# Fitting a helical minibinder to the loops of a DUF3347 protein

A surface made mostly of loops poses a mixed chemical problem: nonpolar side chains that favor burial lie beside backbone groups and charges that give up water when covered. This site, on the DUF3347 domain-containing protein from a Verrucomicrobiota bacterium, combines methionines and prolines with lysines and a glutamate. A 94-residue minibinder meets it mainly through helices 2 and 3.

Target sequence: MKLTSLATAVLAAVGLLFNTPLRSAEDSALMEPVKSILNHYLTIQTELAKDSVKGLDEHANAIAKAVKGDEMKMLSPEVAKQAETLAKAKDLKAAREAFKPLSASLIKYLADNKAGKGTYHEAYCPMVKASWLQKGKDIKNPYMGKEMPACGTLKN

Starting binder: SMTPEERELLEELSADPSLRDLKDQFELMLSLVERLERGTVPASVVVKSLRMLREVVREYGTPEAERLARILSARLPEAEEFRREMRRRGGPGQ

The two are predicted to dock like this:
Amino acid sequence: MKLTSLATAVLAAVGLLFNTPLRSAEDSALMEPVKSILNHYLTIQTELAKDSVKGLDEHANAIAKAVKGDEMKMLSPEVAKQAETLAKAKDLKAAREAFKPLSASLIKYLADNKAGKGTYHEAYCPMVKASWLQKGKDIKNPYMGKEMPACGTLKN
Amino acid sequence: SMTPEERELLEELSADPSLRDLKDQFELMLSLVERLERGTVPASVVVKSLRMLREVVREYGTPEAERLARILSARLPEAEEFRREMRRRGGPGQ
């Protein structure tokens, strides 16, 4: 019996056993808790773009808790610290300043894992020299808000 | 579409890494103009954004920034006229 038929069957069986969801390693980087963290982040991004801090402390604390509770340590502990600083922001200006490093960390995570392309878009505003993530391609600047809502270019 | 002056400046900004920040401002201008032409952003938002961008660019104080500020000054009357035309027609973007 030819080895070719046996090798083909083994490869197919191994593929089914080790990769039941037919996903790349990039898609694994978007599993929990990262998916929940990104959902909280995007809620904060949307509110800041409206000049609002509604629910910001709740969502930022949820990010920090999810990072600390992740035994796989998919995100740096620095992300939890950034989220805690954001949760403690006393006004819109402080919230926006704290949002910058958190945004940079999540952008780096997605880039390092080649994850979220086509779903999450990196935007950059040269007036504040800061980036953010958003869903959708219509620029919604969380730093400038209603003063200059379209300030930004998409990087991806 | 870029004018010959705009293309020349972008090439100069692209060739010098020390001008990266000013290049980013130029690219923001191009993005705003494109969105104005496509109607994907309200004209009033674009006009305000171009004015703010020009003031930021003027603070650089370099010859390249002065060229970009002149380019922005040339773009602004065209954007203002577009905004006034949309308001006169009562369009959704005003």

All structures and changes in binding described here come from computation, not measurement. Each variant is built from and compared with the baseline, the best design up to that point. Substitutions are always in the binder, and residues numbered above 120 belong to the target.

## Helix 2 and the target's loops

R to F at position 35 gives a predicted loss, and the starting design stays as the baseline. R35, on helix 2, hydrogen bonds to the backbone of target A150 and G152, whereas phenylalanine rests against I139 and A150. A bulky ring may suit this spot poorly because it lies near polar backbone groups without offering them a partner.

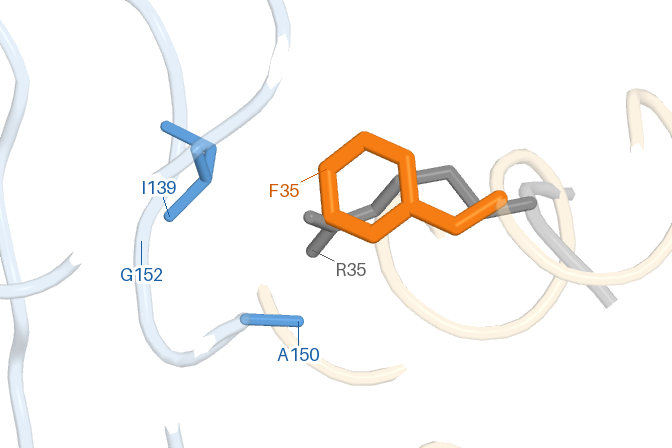
R to F at position 35, with the old side chain in gray, the new one in orange and target I139, A150 and G152 in blue. In every panel, a dashed line is a polar contact in that particular model; the description keeps to bonds found in a majority of the models.

With Q to F at position 25, predicted affinity rises, and this variant becomes the baseline. Q25, also on helix 2, touches target P126 and hydrogen bonds to its backbone. F25 gives up that bond but lies against both P126 and M127, while binder L53 loses contact with M127. Proline and methionine both pair well with aromatic rings, which probably outweighs the missing bond.

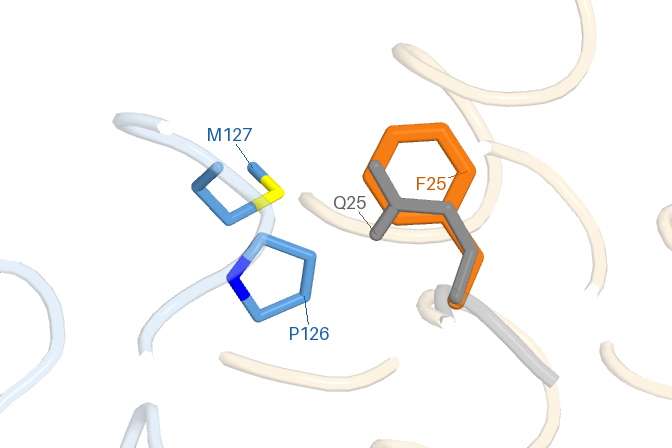
Q to F at position 25, beside target P126 and M127.

## The nonpolar faces of helices 2 and 3

V to A at position 56 brings a predicted gain and is carried forward. This helix 3 residue touches target M127 both before and after, so the contacts alone do not explain the result. One possibility is that alanine leaves M127 more room to settle against binder F25.

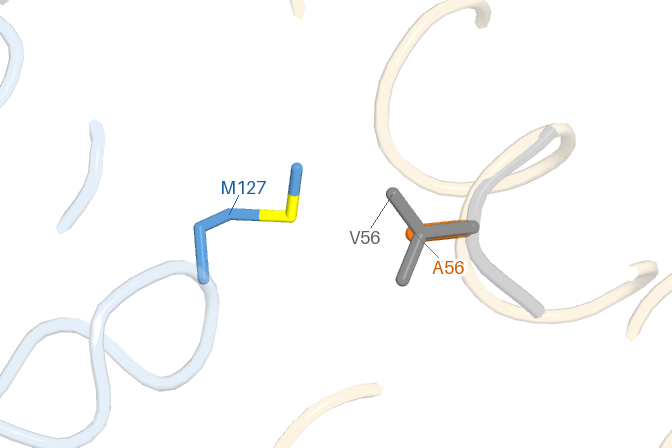
V to A at position 56, next to target M127.

Predicted affinity falls with L to A at position 28, so leucine stays. From helix 2, L28 spans target P126, C151, G152 and T153. Alanine retains only the packing against P126, although its backbone hydrogen bonds to T153. Elsewhere, binder E27 gains a salt bridge to K155, S31 bonds to the G152 backbone and L53 returns to M127, while D24 leaves P126. These new contacts apparently cannot replace leucine's nonpolar coverage of the loops.

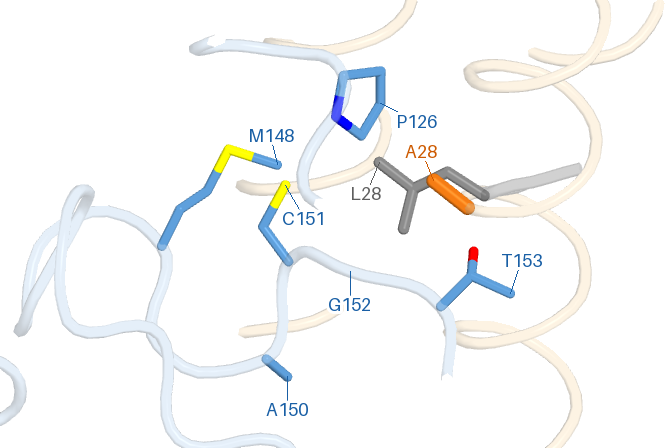
L to A at position 28, among target P126, C151, G152, T153 and their neighbors.

M to E at position 52 produces a predicted loss and is dropped. M52, on helix 3, lies along target E147 and M148. Glutamate still reaches M148 but places a negative charge near E147. Repulsion is the likely cause, since neutral methionine can occupy the same place without that cost.

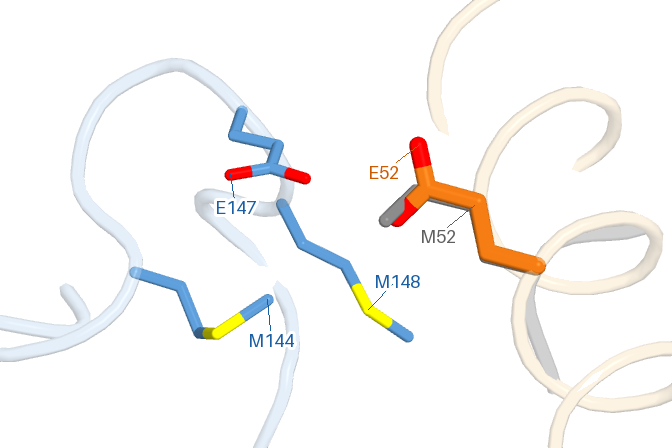
M to E at position 52, with target M144, E147 and M148.

## The polar flank of helix 2

Combining E to D at position 27 with R to A at position 35 leaves predicted affinity about the same, and neither substitution is kept. Either acid at position 27 only grazes target T153. A35 has no stable contact with the target, so the bonds to the A150 and G152 backbone disappear, but binder S31 picks up a bond to the G152 backbone. That may compensate in part. It also suggests that the loss with F35 involves the ring itself, beyond the missing hydrogen bonds.

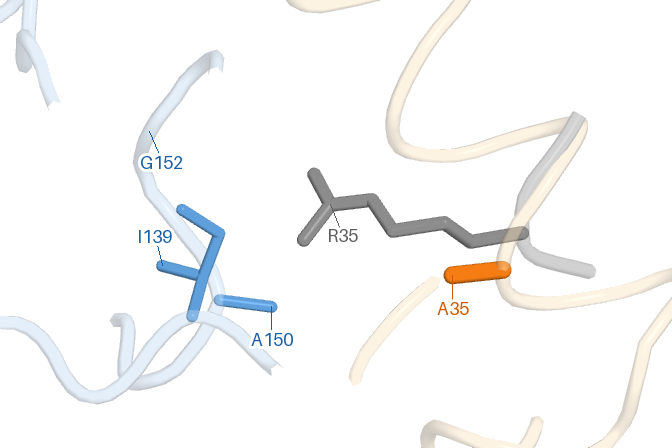
R to A at position 35, near target I139, A150 and G152.

E to V at position 27 makes no appreciable predicted difference, and the baseline stands. Valine sits against target T153, which glutamate only brushes. A little extra packing on this polar residue seems to be worth little.

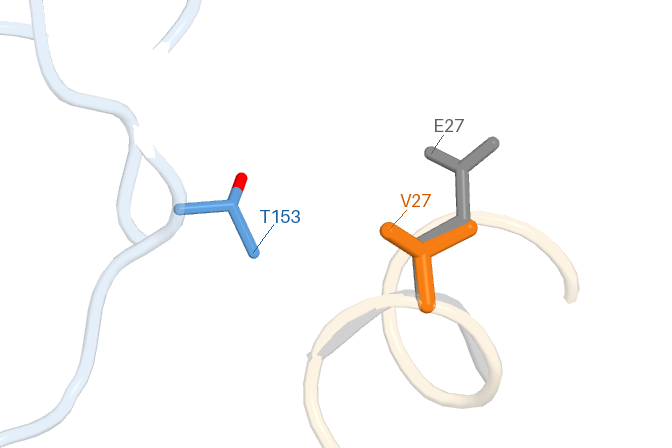
E to V at position 27, beside target T153.

The variant with D to E at position 24 and L to R at position 32 shows a large predicted loss and is discarded. In the baseline, D24 rests on target Y124 and P126, and L32 on A150. The variant cannot be placed reliably on the target, so there are no new contacts to interpret. A longer acid or a charge in place of leucine could each disturb the fit, but their effects cannot be separated.

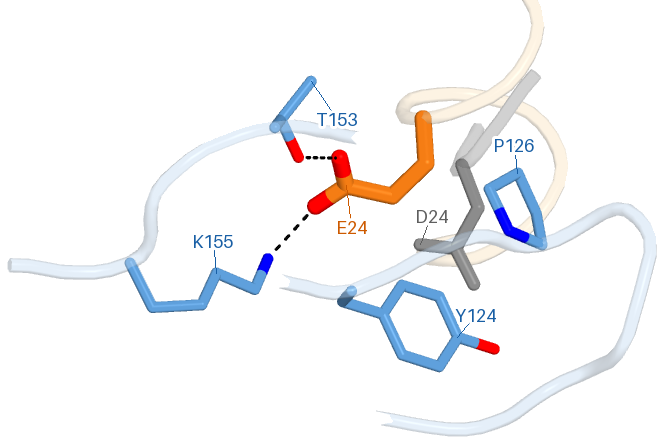
D to E at position 24, with target Y124, P126, T153 and K155.

## Around target M148 and P149

L to S at position 53 together with P to A at position 77 yields a predicted gain, and both enter the baseline. L53, on helix 3, has no persistent target contact going into this variant, and serine only skims M148. Position 77, on helix 4, makes no lasting contact with either side chain. Meanwhile, binder E27 forms a salt bridge with K155, and D24 loses its contact with P126. The benefit may be indirect: alanine generally suits a helix better than proline, and a smaller residue at 53 could let the helices shift. Neither substitution can be credited alone.

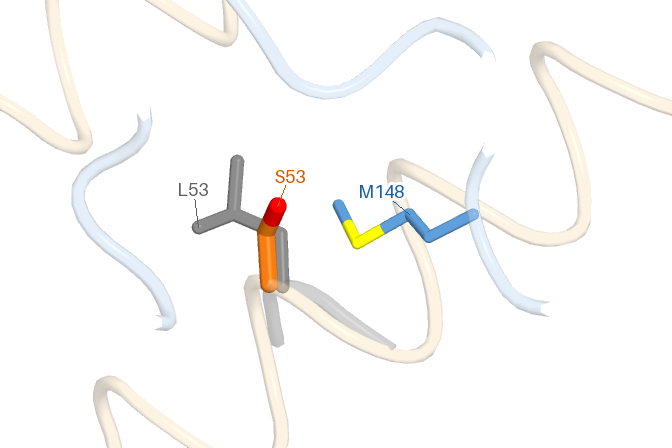
L to S at position 53, near target M148.

Predicted affinity falls sharply when L to W at position 28 accompanies V to Y at position 45, and the pair is rejected. W28 keeps leucine's contacts with target P126, C151 and G152 and adds M127 and M148. On helix 3, Y45 keeps valine's contact with P149 and adds A150. However, binder S49 comes away from M148, and M52 from E147. One or both large rings may prop the interface open, so a side chain that touches more of the target need not improve the overall fit.

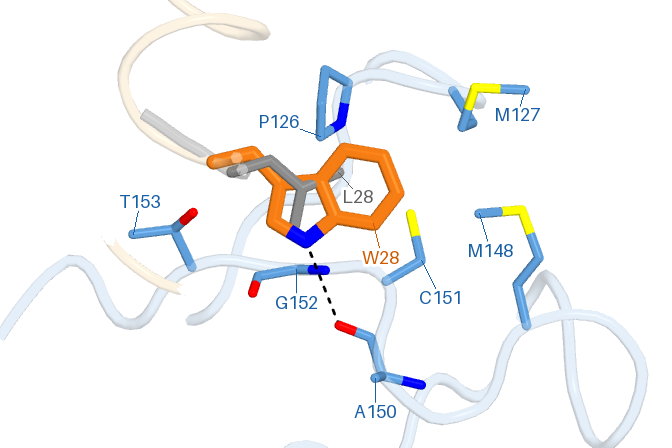
L to W at position 28, among target residues including P126, M127, M148, C151 and G152.

## The rim at target K129 and T153

Y to F at position 60 is essentially neutral for predicted affinity and is not retained. Y60, on helix 3, makes glancing contact with target K129, and phenylalanine has no consistent target partner. The hydroxyl group appears to contribute little.

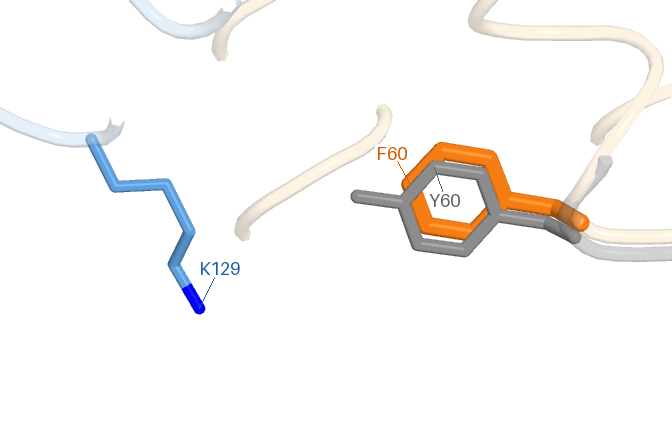
Y to F at position 60, with target K129.

After S to Q at position 31, predicted affinity holds roughly level, so serine remains. S31, on helix 2, lightly touches target G152 and T153. The longer glutamine lies against T153 and hydrogen bonds to the L154 backbone. Binder D24 also gains a hydrogen bond to Y124, while V45 loses contact with P149. The changes may offset each other, and hydrogen bonds near solvent often add little because they replace bonds to water.

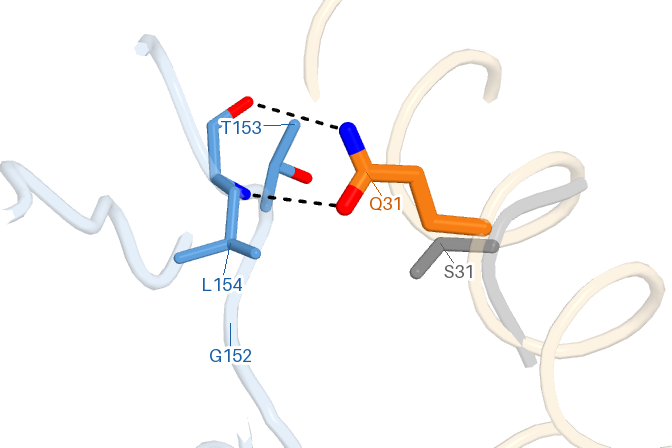
S to Q at position 31, beside target G152, T153 and L154.

## Along the target loop from E147 to K155

Pairing L to M at position 32 with R to K at position 35 leads to a predicted loss, and the baseline is unchanged. Methionine meets target A150 more fully than leucine does, and binder D24 regains P126. Lysine keeps the bond to the A150 backbone but lacks arginine's bond to G152 and its contact with I139 in this baseline. Lysine's compact amine may be a poor stand-in for the broad guanidinium group, although M32 could also be responsible.

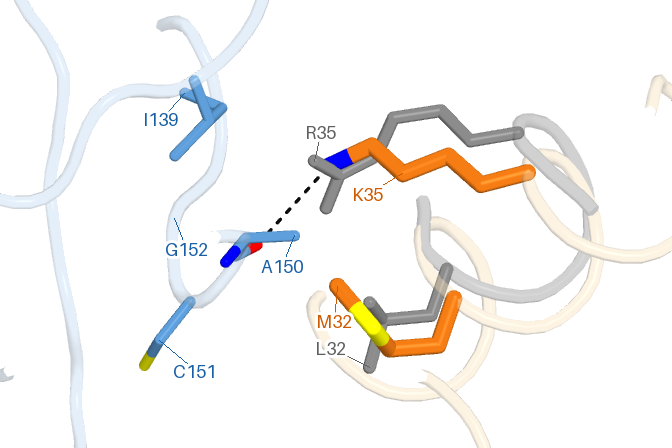
R to K at position 35 and L to M at position 32, with target I139, A150, C151 and G152.

On its own, E to D at position 27 leaves predicted affinity much as it is, and glutamate stays. The shorter acid loses the salt bridge to target K155 and just brushes T153. That bridge therefore seems dispensable, and it is unlikely to explain the gain from the substitutions at 53 and 77.

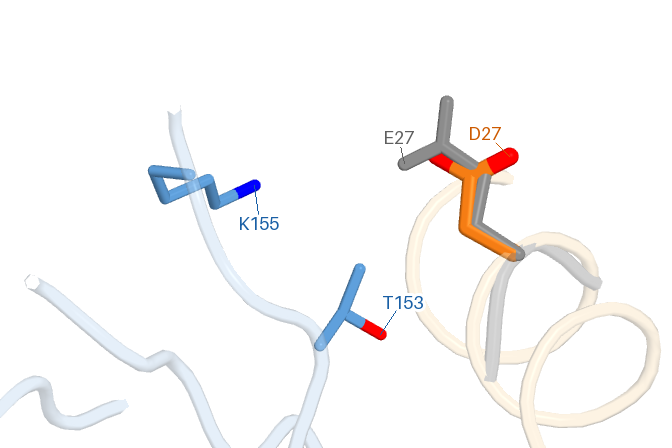
E to D at position 27, near target T153 and K155.

D to E at position 24 plus L to V at position 28 causes a large predicted loss, and neither is adopted. E24 keeps the contact with target Y124 and adds P126 and a salt bridge to K155. V28 still touches P126 and G152 but no longer reaches C151. Binder R35 trades its backbone bonds at A150 and G152 for a salt bridge with D138. The new charge pairs apparently fail to make up for a looser fit along the loop. Both variants containing E24 fare badly, but neither isolates it.

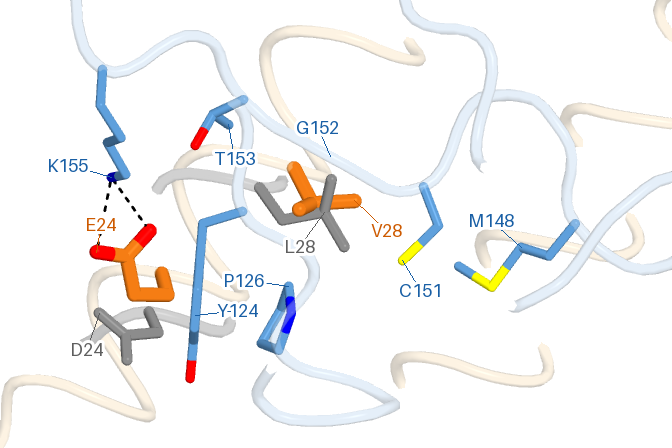
L to V at position 28 and D to E at position 24, with target residues including Y124, P126, C151, G152 and K155.

With S to Y at position 49, predicted affinity falls steeply, so serine is kept. S49, on helix 3, sits against target M148. Tyrosine touches both M127 and M148, while binder K48 gains contact with M148 and M52 with M127. In exchange, K48 loses its bond to the E147 backbone, R35 its bond to the G152 backbone, and E27 its bridge to K155. Changes across both helices suggest that the ring is too large for this space and shifts the binder.

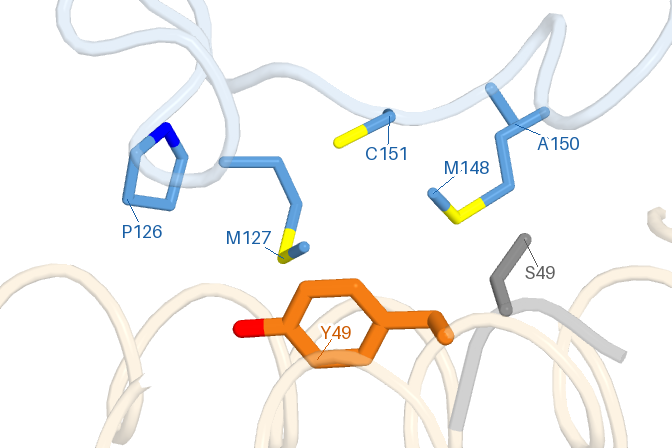
S to Y at position 49, among target P126, M127, M148, A150 and C151.

## The interface as a whole

The best design carries Q to F at position 25, L to S at position 53, V to A at position 56 and P to A at position 77. It shows a large predicted gain over the start, and its interface is modelled with confidence.

Final binder: SMTPEERELLEELSADPSLRDLKDFFELMLSLVERLERGTVPASVVVKSLRMSREAVREYGTPEAERLARILSARLAEAEEFRREMRRRGGPGQ

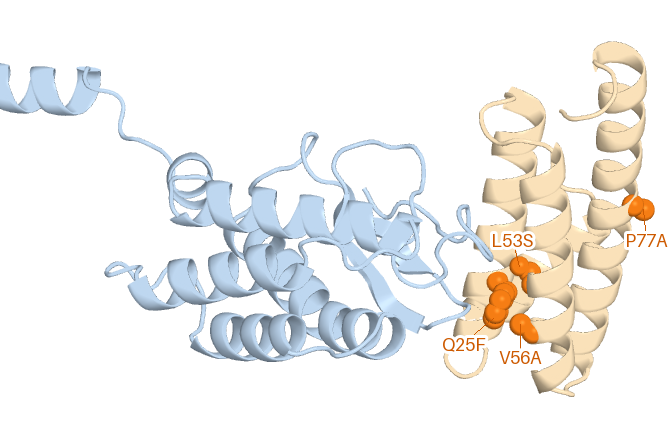
The final complex, with the target in pale blue, the binder in pale orange and side chains that differ from the start as orange spheres.

The predictions favor closely fitted nonpolar side chains on helix 2: an aromatic ring at position 25 against target P126 and M127, and leucine at 28 across P126, C151 and G152. Every variant that shrinks or enlarges L28 loses predicted affinity, though only alanine is tested alone. Arginine at 35 suits the backbone of A150 and G152, but a variant with alanine there is tolerated.

On helix 3, they favor small residues facing the target's methionines, with serine at 49 and alanine at 56, and an uncharged methionine at 52 beside E147. Binder V45 on P149, K48 at the E147 backbone, D24 on Y124 and D21 paired with K129 round out the modelled interface, though their individual contributions are untested. S53 and A77 are favored as a pair, while positions 27, 31 and 60 tolerate the substitutions tried.

The predictions argue against an acid next to target E147, an aromatic ring at binder position 35 or 49, and trading the fit around L28 for extra salt bridges at the rim.